Fitting a nanobody to a glutaminase from Geodia barretti

How does a binder grip a surface where greasy and charged side chains lie side by side? This site on the glutaminase from Geodia barretti mixes leucine and alanine with arginine and glutamate on its helices, beside a loop rich in proline and serine. A binder has to cover the nonpolar parts without stranding the polar ones away from water.

Target sequence: MTEPTRFEPVRSPSSPRIGVLALQGSFALHTAVLQRLGIEAVEVRRTPALDGLDGLIIPGGESSTMLKFLLEEDLFEPLRTFHQRGGALYGTCAGTILLARAVQNPAQQSLALLDIEIQRNGYGRQLESHLGATPCPELGEPDLPLVMIRAPIISATGADVHVLAKWRGQPAFVREGRVLATTFHPELTTDTRIHAYFLEVAACIR

Starting nanobody: QVQLQESGGGLVQAGGSLRLSCAASGNIDLYFLMGWYRQAPGKEREFVAAIWLLGSTNYADSVKGRFTISRDNAKNTVYLQMNSLKPEDTAVYYCASGGGKYWGQGTQVTVSS

Co-folded model of the target and the binder:
Amino acid sequence: MTEPTRFEPVRSPSSPRIGVLALQGSFALHTAVLQRLGIEAVEVRRTPALDGLDGLIIPGGESSTMLKFLLEEDLFEPLRTFHQRGGALYGTCAGTILLARAVQNPAQQSLALLDIEIQRNGYGRQLESHLGATPCPELGEPDLPLVMIRAPIISATGADVHVLAKWRGQPAFVREGRVLATTFHPELTTDTRIHAYFLEVAACIR
Amino acid sequence: QVQLQESGGGLVQAGGSLRLSCAASGNIDLYFLMGWYRQAPGKEREFVAAIWLLGSTNYADSVKGRFTISRDNAKNTVYLQMNSLKPEDTAVYYCASGGGKYWGQGTQVTVSS
Repeated sequence: MTEPTRFEPVRSPSSPRIGVLALQGSFALHTAVLQRLGIEAVEVRRTPALDGLDGLIIPGGESSTMLKFLLEEDLFEPLRTFHQRGGALYGTCAGTILLARAVQNPAQQSLALLDIEIQRNGYGRQLESHLGATPCPELGEPDLPLVMIRAPIISATGADVHVLAKWRGQPAFVREGRVLATTFHPELTTDTRIHAYFLEVAACIR
Repeated sequence: QVQLQESGGGLVQAGGSLRLSCAASGNIDLYFLMGWYRQAPGKEREFVAAIWLLGSTNYADSVKGRFTISRDNAKNTVYLQMNSLKPEDTAVYYCASGGGKYWGQGTQVTVSS
């Protein structure tokens, strides 16, 4: 698979083709954000729906349930293959858990496509939601709005993982190559910059 | 509904400059990719320039160095600054969104020698 460069011959650019994993959780919220950006997302429930996609969003929800469905529907290895062939990935909350190399508290199998360690029960057992904002120099002003709902904690990042934003000293928005992850929920805000950033990664212009 | 309105076309002598504007109605976020295309009489429509929501740009080889695309997200407006114009730049210029999903009505640019 050939990756484009910033110096590739000029052609009429086109919108990237984006899927949203639609097995469980808040996939409809991501589809709505993409619609606002002019992208008609593909709902991915089976392997053939991955054909021709440039990127895939793995939404928030219940990570153990999504993992079970990935294994039952024979999507686990096809998602790994999708990424190995150059597909871009973006996980939110539970989706970030599914992408992490190491999942703890409690331990869980994952796709292991993002070199982070993540704590599933990061803020304890109490229901905890936070509204806030944090600087993100990569995206400029204004600060990123944060909606945290029982968010996991990224406890370690590998050498090639770029931390794009933090919350209370912990990584909250990270990138490794063509993989993005947030522990918060941009799809619950009116700010679409993270999804737009993902579209640019998927289109190979970042 | 998405509507695009071009302005700023006209008649100019070779070597001159024009600035085209494209005003978009609706949520600017629907236009994460905006572009300019042109069509000369008897020719196929061709790509000129594009700009992404976060500022990345692409240009056709024939205009690189002479044309500059920019956007003002606060005004929902995309611009095409055209310098060092040549008679072969004569065309109807169209603003487009979403890689060609929505199109404006076009504005005529005529470059006299």

Every structure and every change in binding described here is computed rather than measured. Residues are numbered sequentially along each chain, without an antibody numbering scheme. Edits are always to the binder, and each mutant is made from the best design so far, called the reference.

1. Following W52V/L53P/K101N, how does the binder compare with the reference? It is predicted to bind far worse. In CDR2, binder W52 lies against target E200, A203 and I205, while binder L53 only grazes the surface and K101, in CDR3, has no lasting partner. The mutant cannot be placed reliably. Losing a broad ring or constraining the loop with proline could each be responsible.

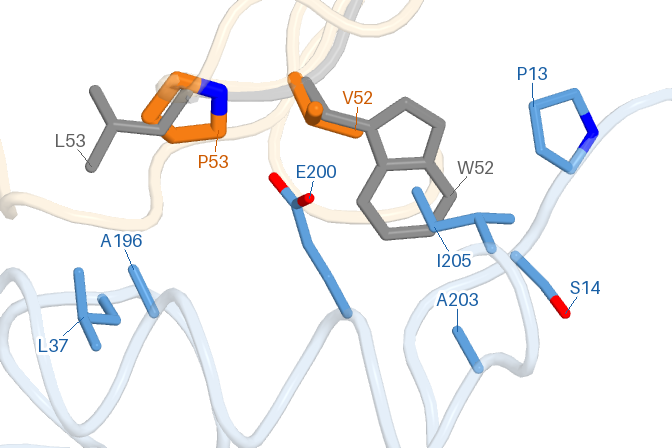
W52V/L53P overlaid on the earlier pose, with old side chains gray, new ones orange and target residues, including E200, A203 and I205, blue. In every panel, a dashed line is a polar contact in that particular model; the discussion ignores those that don't recur across predictions.

2. Is the binding of L30F/L53R stronger or weaker? Much weaker, by prediction. In CDR1, binder L30 rests on target R36 and shares a backbone hydrogen bond with it. Binder L53 skims target L37, A196 and E200. No dependable pose emerges, so one can only infer that the larger ring or the new charge fits poorly.

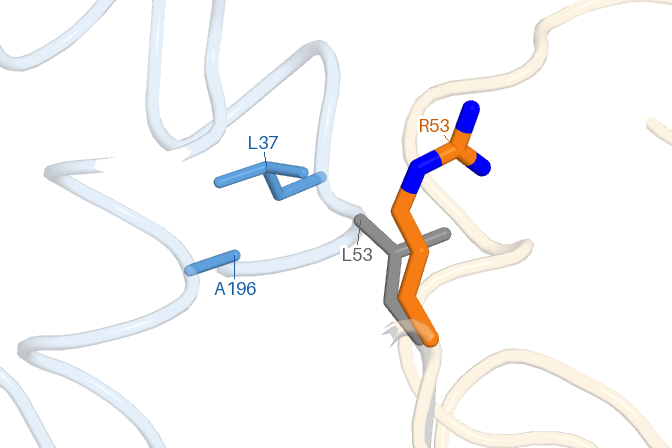
L53R overlaid on the earlier pose, with target L37 and A196.

3. Would ordering L30P/F32W give you a better binder? No, a worse one is expected. Binder F32, in CDR1, sits among target S15, P16, L37, I39 and L199, a mostly nonpolar patch well suited to a phenyl ring. The mutant's placement is uncertain. Tryptophan may crowd that patch, or proline may distort the backbone that meets target R36.

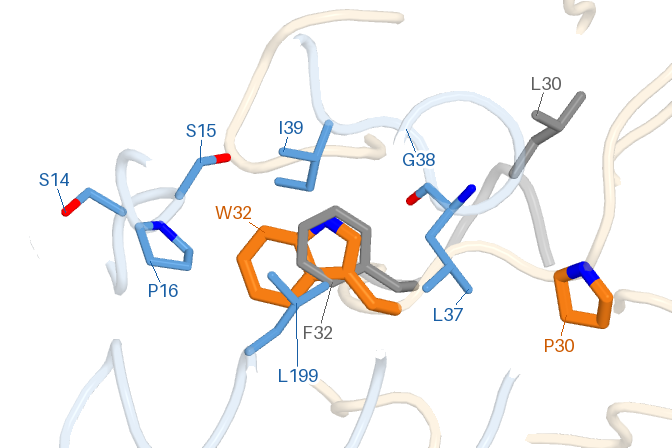
L30P/F32W with target P16, L37, I39 and L199.

4. How does N58K compare with the reference? It is predicted to bind better and becomes the reference. This CDR2 position trades a faint contact with target P13 for an equally faint one with R11, which hardly explains the gain. The binder also shifts: its F32 reaches target E200, its W52 exchanges target A203 for P13, and its D29 stops packing against target T192.

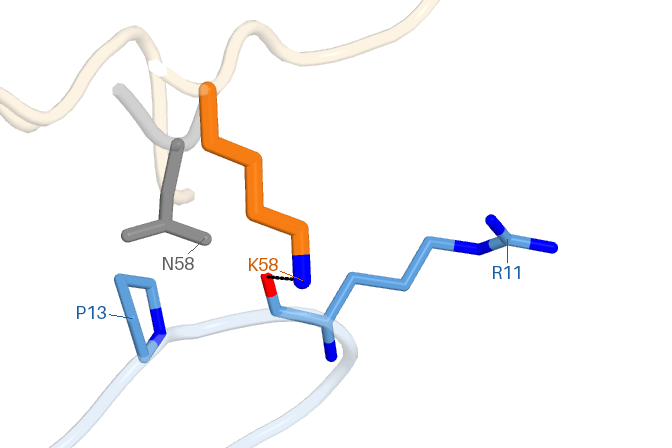
N58K with target R11 and P13.

5. Stronger or weaker: which describes W52F/L54F? Stronger, as modelled, and both CDR2 edits carry forward. Binder F54 keeps leucine's contacts with target R193, A196, Y197 and E200, adding L139 and a backbone hydrogen bond to E200. As the pose adjusts, binder F52 keeps target E200 and trades P13 and I205 for S14, A203 and C204. Two phenyl rings may cover this helical face more snugly, though neither can be credited alone.

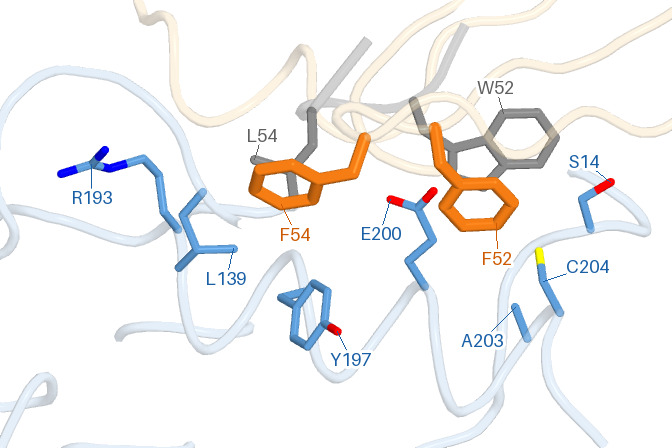
W52F/L54F with target L139, Y197, E200 and C204.

6. Would F32Y/F54L/G99N be a better binder to order? No, it is predicted to be worse. Binder L54 loses target L139, R193 and the backbone bond to E200. In the shifted pose, binder Y32 leaves target I39 but hydrogen bonds to the backbones of L37, L199 and E200, while binder N99, in CDR3, bonds to the backbone of target G38. New hydrogen bonds must repay the cost of shedding water, and these may not offset the lost packing.

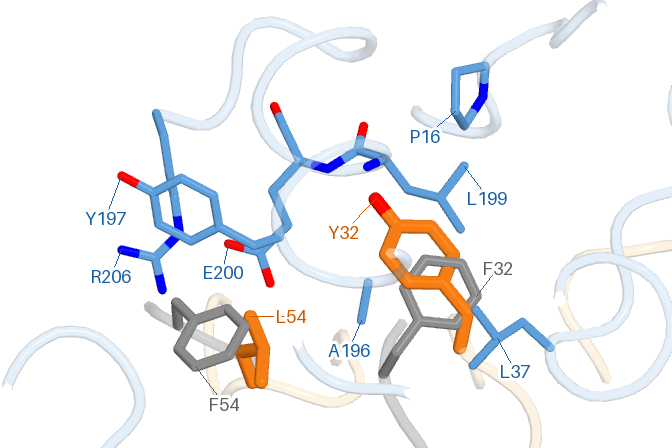
F32Y/F54L with target L37, Y197, L199 and E200.

7. After L33F/F54K, how does binding compare with the reference? It is computed to be far worse. Binder L33, in CDR1, touches target S15 in the reference, and binder F54 lies across the helices. The mutant finds no convincing pose. Lysine plausibly puts a charge where a ring was sheltered, although extra bulk at position 33 could also hurt.

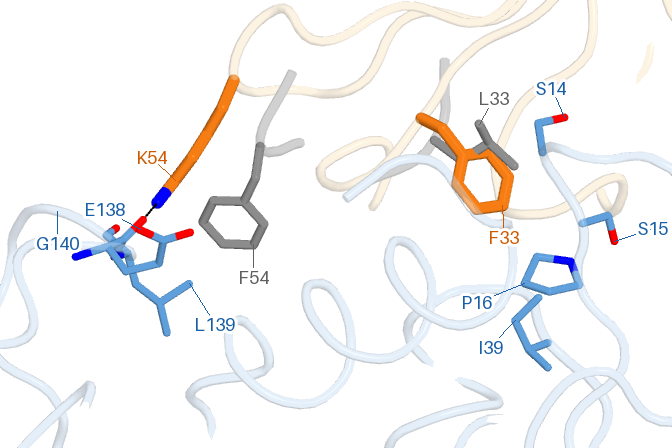
L33F/F54K with target S14, S15, E138 and L139.

8. Does D29F/L30S make binding stronger or weaker? Much weaker, the prediction says. Binder D29, in CDR1, forms a salt bridge with target R36 and a hydrogen bond to T192, while binder L30 leans on target L37. Phenylalanine's side chain can make neither polar link, and serine offers little nonpolar surface. Either loss might explain why the mutant has no reliable placement.

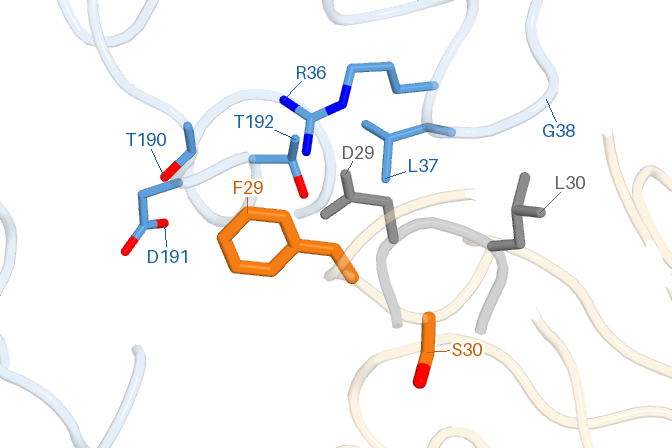
D29F/L30S with target R36, L37 and T192.

9. Would ordering S56R/K101Q improve on what you have? No, expect a worse binder. Binder S56, in CDR2, hydrogen bonds to target E200 through both backbone and side chain. Arginine, despite its complementary charge, keeps only the contact with target C204. Binder K101 now has a salt bridge to target E40, whereas neutral glutamine merely brushes R6 and G38. Both edits remove polar links, so either may matter.

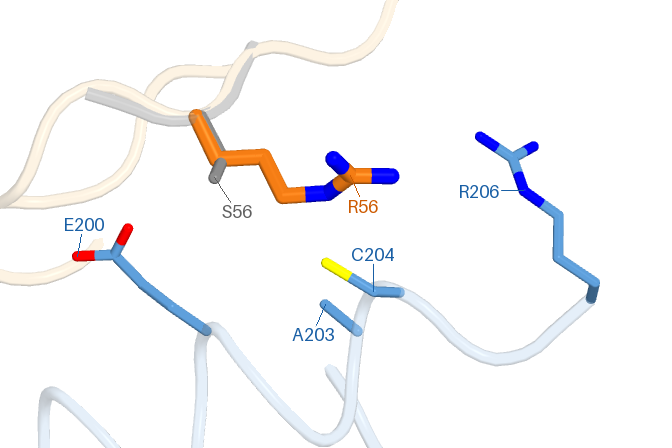
S56R with target E200, A203, C204 and R206.

10. With A50L, how does the binder compare with the reference? Its predicted binding is worse. Binder A50, in CDR2, just reaches target S14, and leucine finds no stable partner. The pose moves, parting binder F52 and K58 from target S14 and ending the packing of binder D29 against target R36. The larger side chain probably disturbs how its neighbours sit.

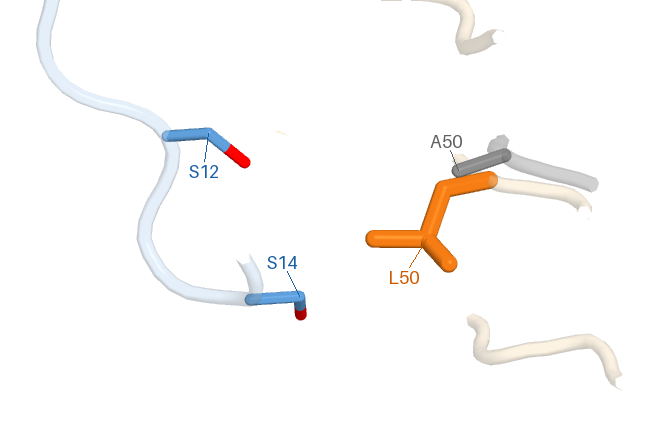
A50L with target S12 and S14.

11. Which word fits the binding of F32L/G55T, stronger or weaker? Weaker, by a wide predicted margin. Binder F32 covers target L37, I39 and L199, and the backbone of binder G55, in CDR2, hydrogen bonds to target E200. The mutant's pose is unresolved. Leucine may underfill the patch, or threonine may resist a turn that glycine adopts easily.

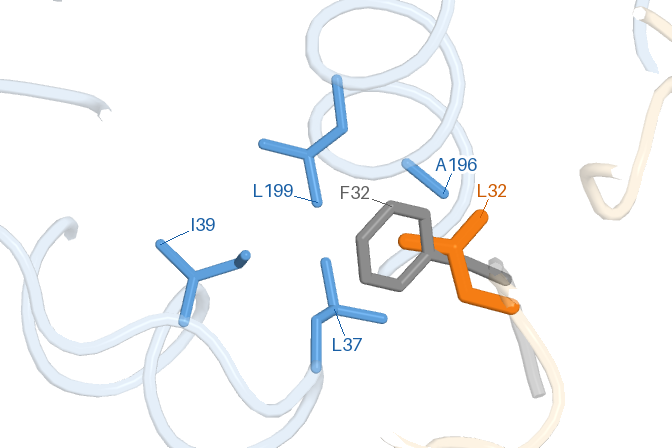
F32L with target L37, I39, A196 and L199.

12. Would choosing G98V/K101H give you a better binder? Yes, by prediction, and it becomes the reference. In CDR3, binder position 98 goes from lightly touching target L37 and G38 to having no regular partner. Binder H101 gives up lysine's contact with target G38 and salt bridge to E40, settling against P9. Rings often pair well with proline, but the contacts do not clearly explain the gain.

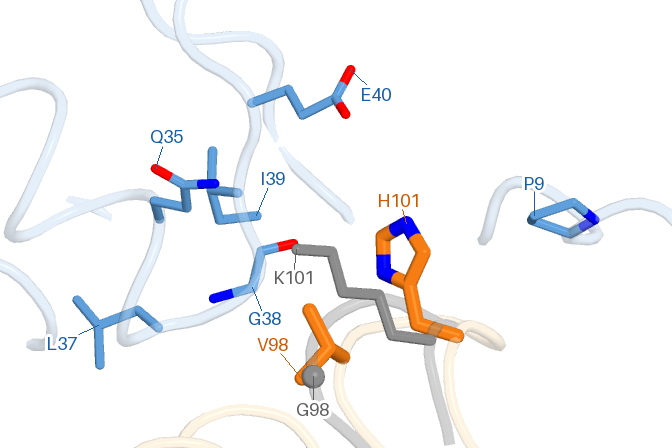
G98V/K101H with target P9, L37, G38 and E40.

13. Following F54T, how does binding stand against the reference? It is modelled as far worse. Binder F54 spans target L139, R193, A196, Y197 and E200, and with threonine no trustworthy pose remains. This lone edit isolates the position. A short, polar side chain presumably cannot replace a ring that covers both nonpolar residues and the carbon stems of charged ones.

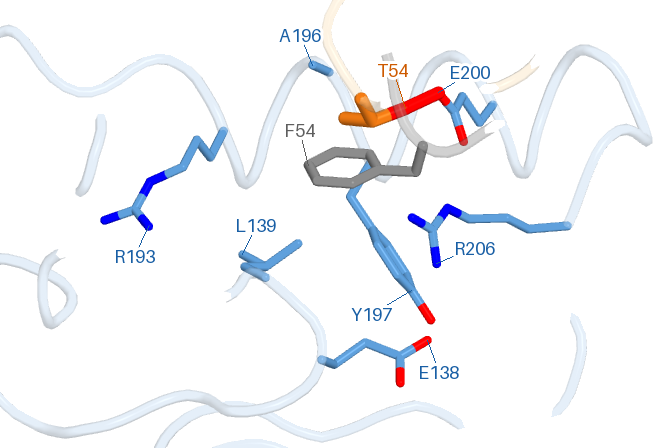
F54T with target L139, R193, A196, Y197 and E200.

14. Is D29Y/G99L a stronger or a weaker binder? Far weaker, as computed. Binder Y29 still touches target T192 but replaces aspartate's hydrogen bond there with one to the backbone of T190. Binder L99 reaches target I39, where glycine had no steady partner, while binder F32 loses that same I39 and binder L33 loses target S15. The added bulk may displace better contacts than it makes.

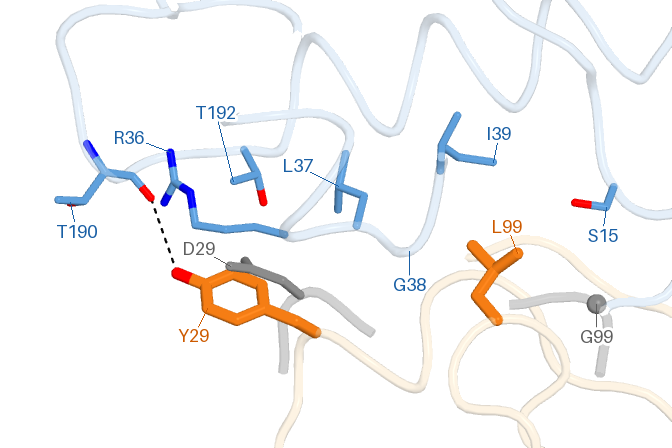
D29Y/G99L with target I39, T190 and T192.

15. Would ordering Y31L/V98G/G99N get you a better binder? Yes, a better one is predicted, and all three edits carry forward. Binder positions 31, in CDR1, and 98 have no persistent target contact before or after. Binder N99 gains a hydrogen bond to target S15, binder G100 pairs backbones with target V10, and framework Y37 meets target P13. Closer pairing with the target's loop is a plausible cause, but no single edit is isolated.

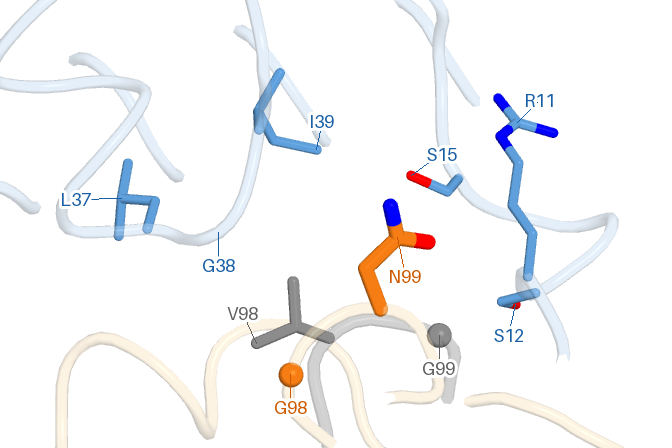
V98G/G99N with target R11, S12 and S15.

16. After F54L/S56T, how does the binder compare with the reference? It is predicted to bind far worse. Both positions keep their hydrogen bonds to target E200, but binder L54 loses target L139, R193 and A196, and binder T56, F52 and K58 all lose target C204. New contacts with target F7 and P16 apparently do not compensate, which suggests that the packing around those hydrogen bonds matters.

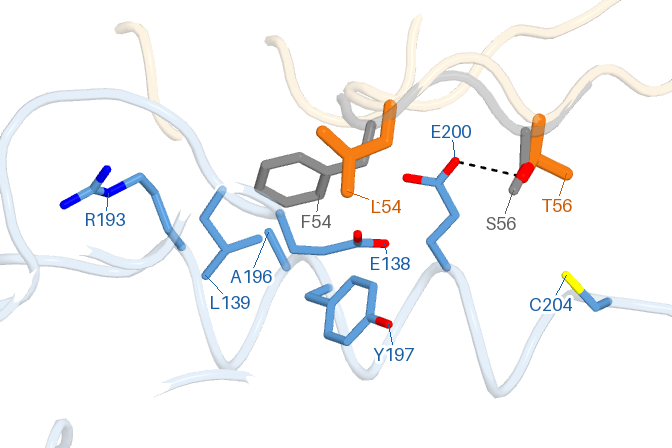
F54L/S56T with target L139, R193, E200 and C204.

The best design overall is mutant 15, which carries Y31L/W52F/L54F/N58K/G99N/K101H, with position 98 back at glycine. Its interface is confidently modelled, and it is predicted to bind far better than the starting nanobody.

Final sequence: QVQLQESGGGLVQAGGSLRLSCAASGNIDLLFLMGWYRQAPGKEREFVAAIFLFGSTKYADSVKGRFTISRDNAKNTVYLQMNSLKPEDTAVYYCASGNGHYWGQGTQVTVSS

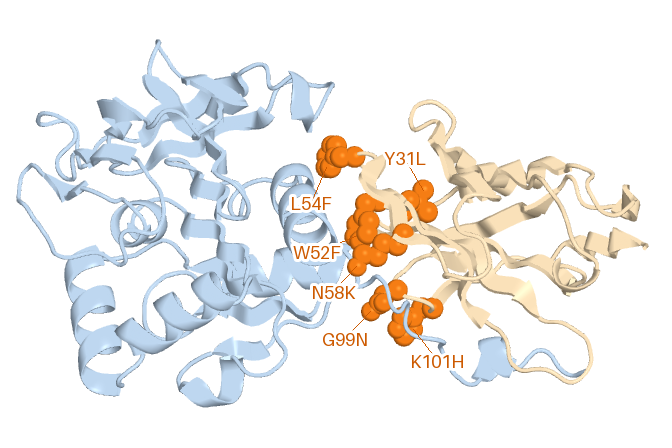
The whole final complex, with the target pale blue, the binder pale orange and side chains that differ from the start as orange spheres.

What, then, does this target want from a binder? The predictions favor phenyl rings on its nonpolar patches. The clearest case is binder F54, lying over target L139, R193, A196, Y197 and E200. Binder F52 near target A203 and C204, and binder F32 on target L37, I39 and L199, complete the cover, though their support comes only from combined edits.

Around those rings, the predictions favor compact hydrogen bonding partners: binder G55 and S56 for target E200, binder D29 for target T192, and binder N99 for target S15. Lysine is preferred to asparagine at binder position 58, where it ends up bonding to the backbone of target A203. Along the target's loop, binder H101 meets target P9, framework Y37 and F47 meet target P13, and framework W103 meets target V10.

The predictions argue against shrinking or charging binder position 54 and against leucine in place of the small A50. Mutants that replace binder F32, put a ring at position 29, or enlarge positions 55 or 56 also fare worse, always alongside other edits. An extra hydrogen bond or contact is no assurance of better predicted binding when established packing is lost along the way.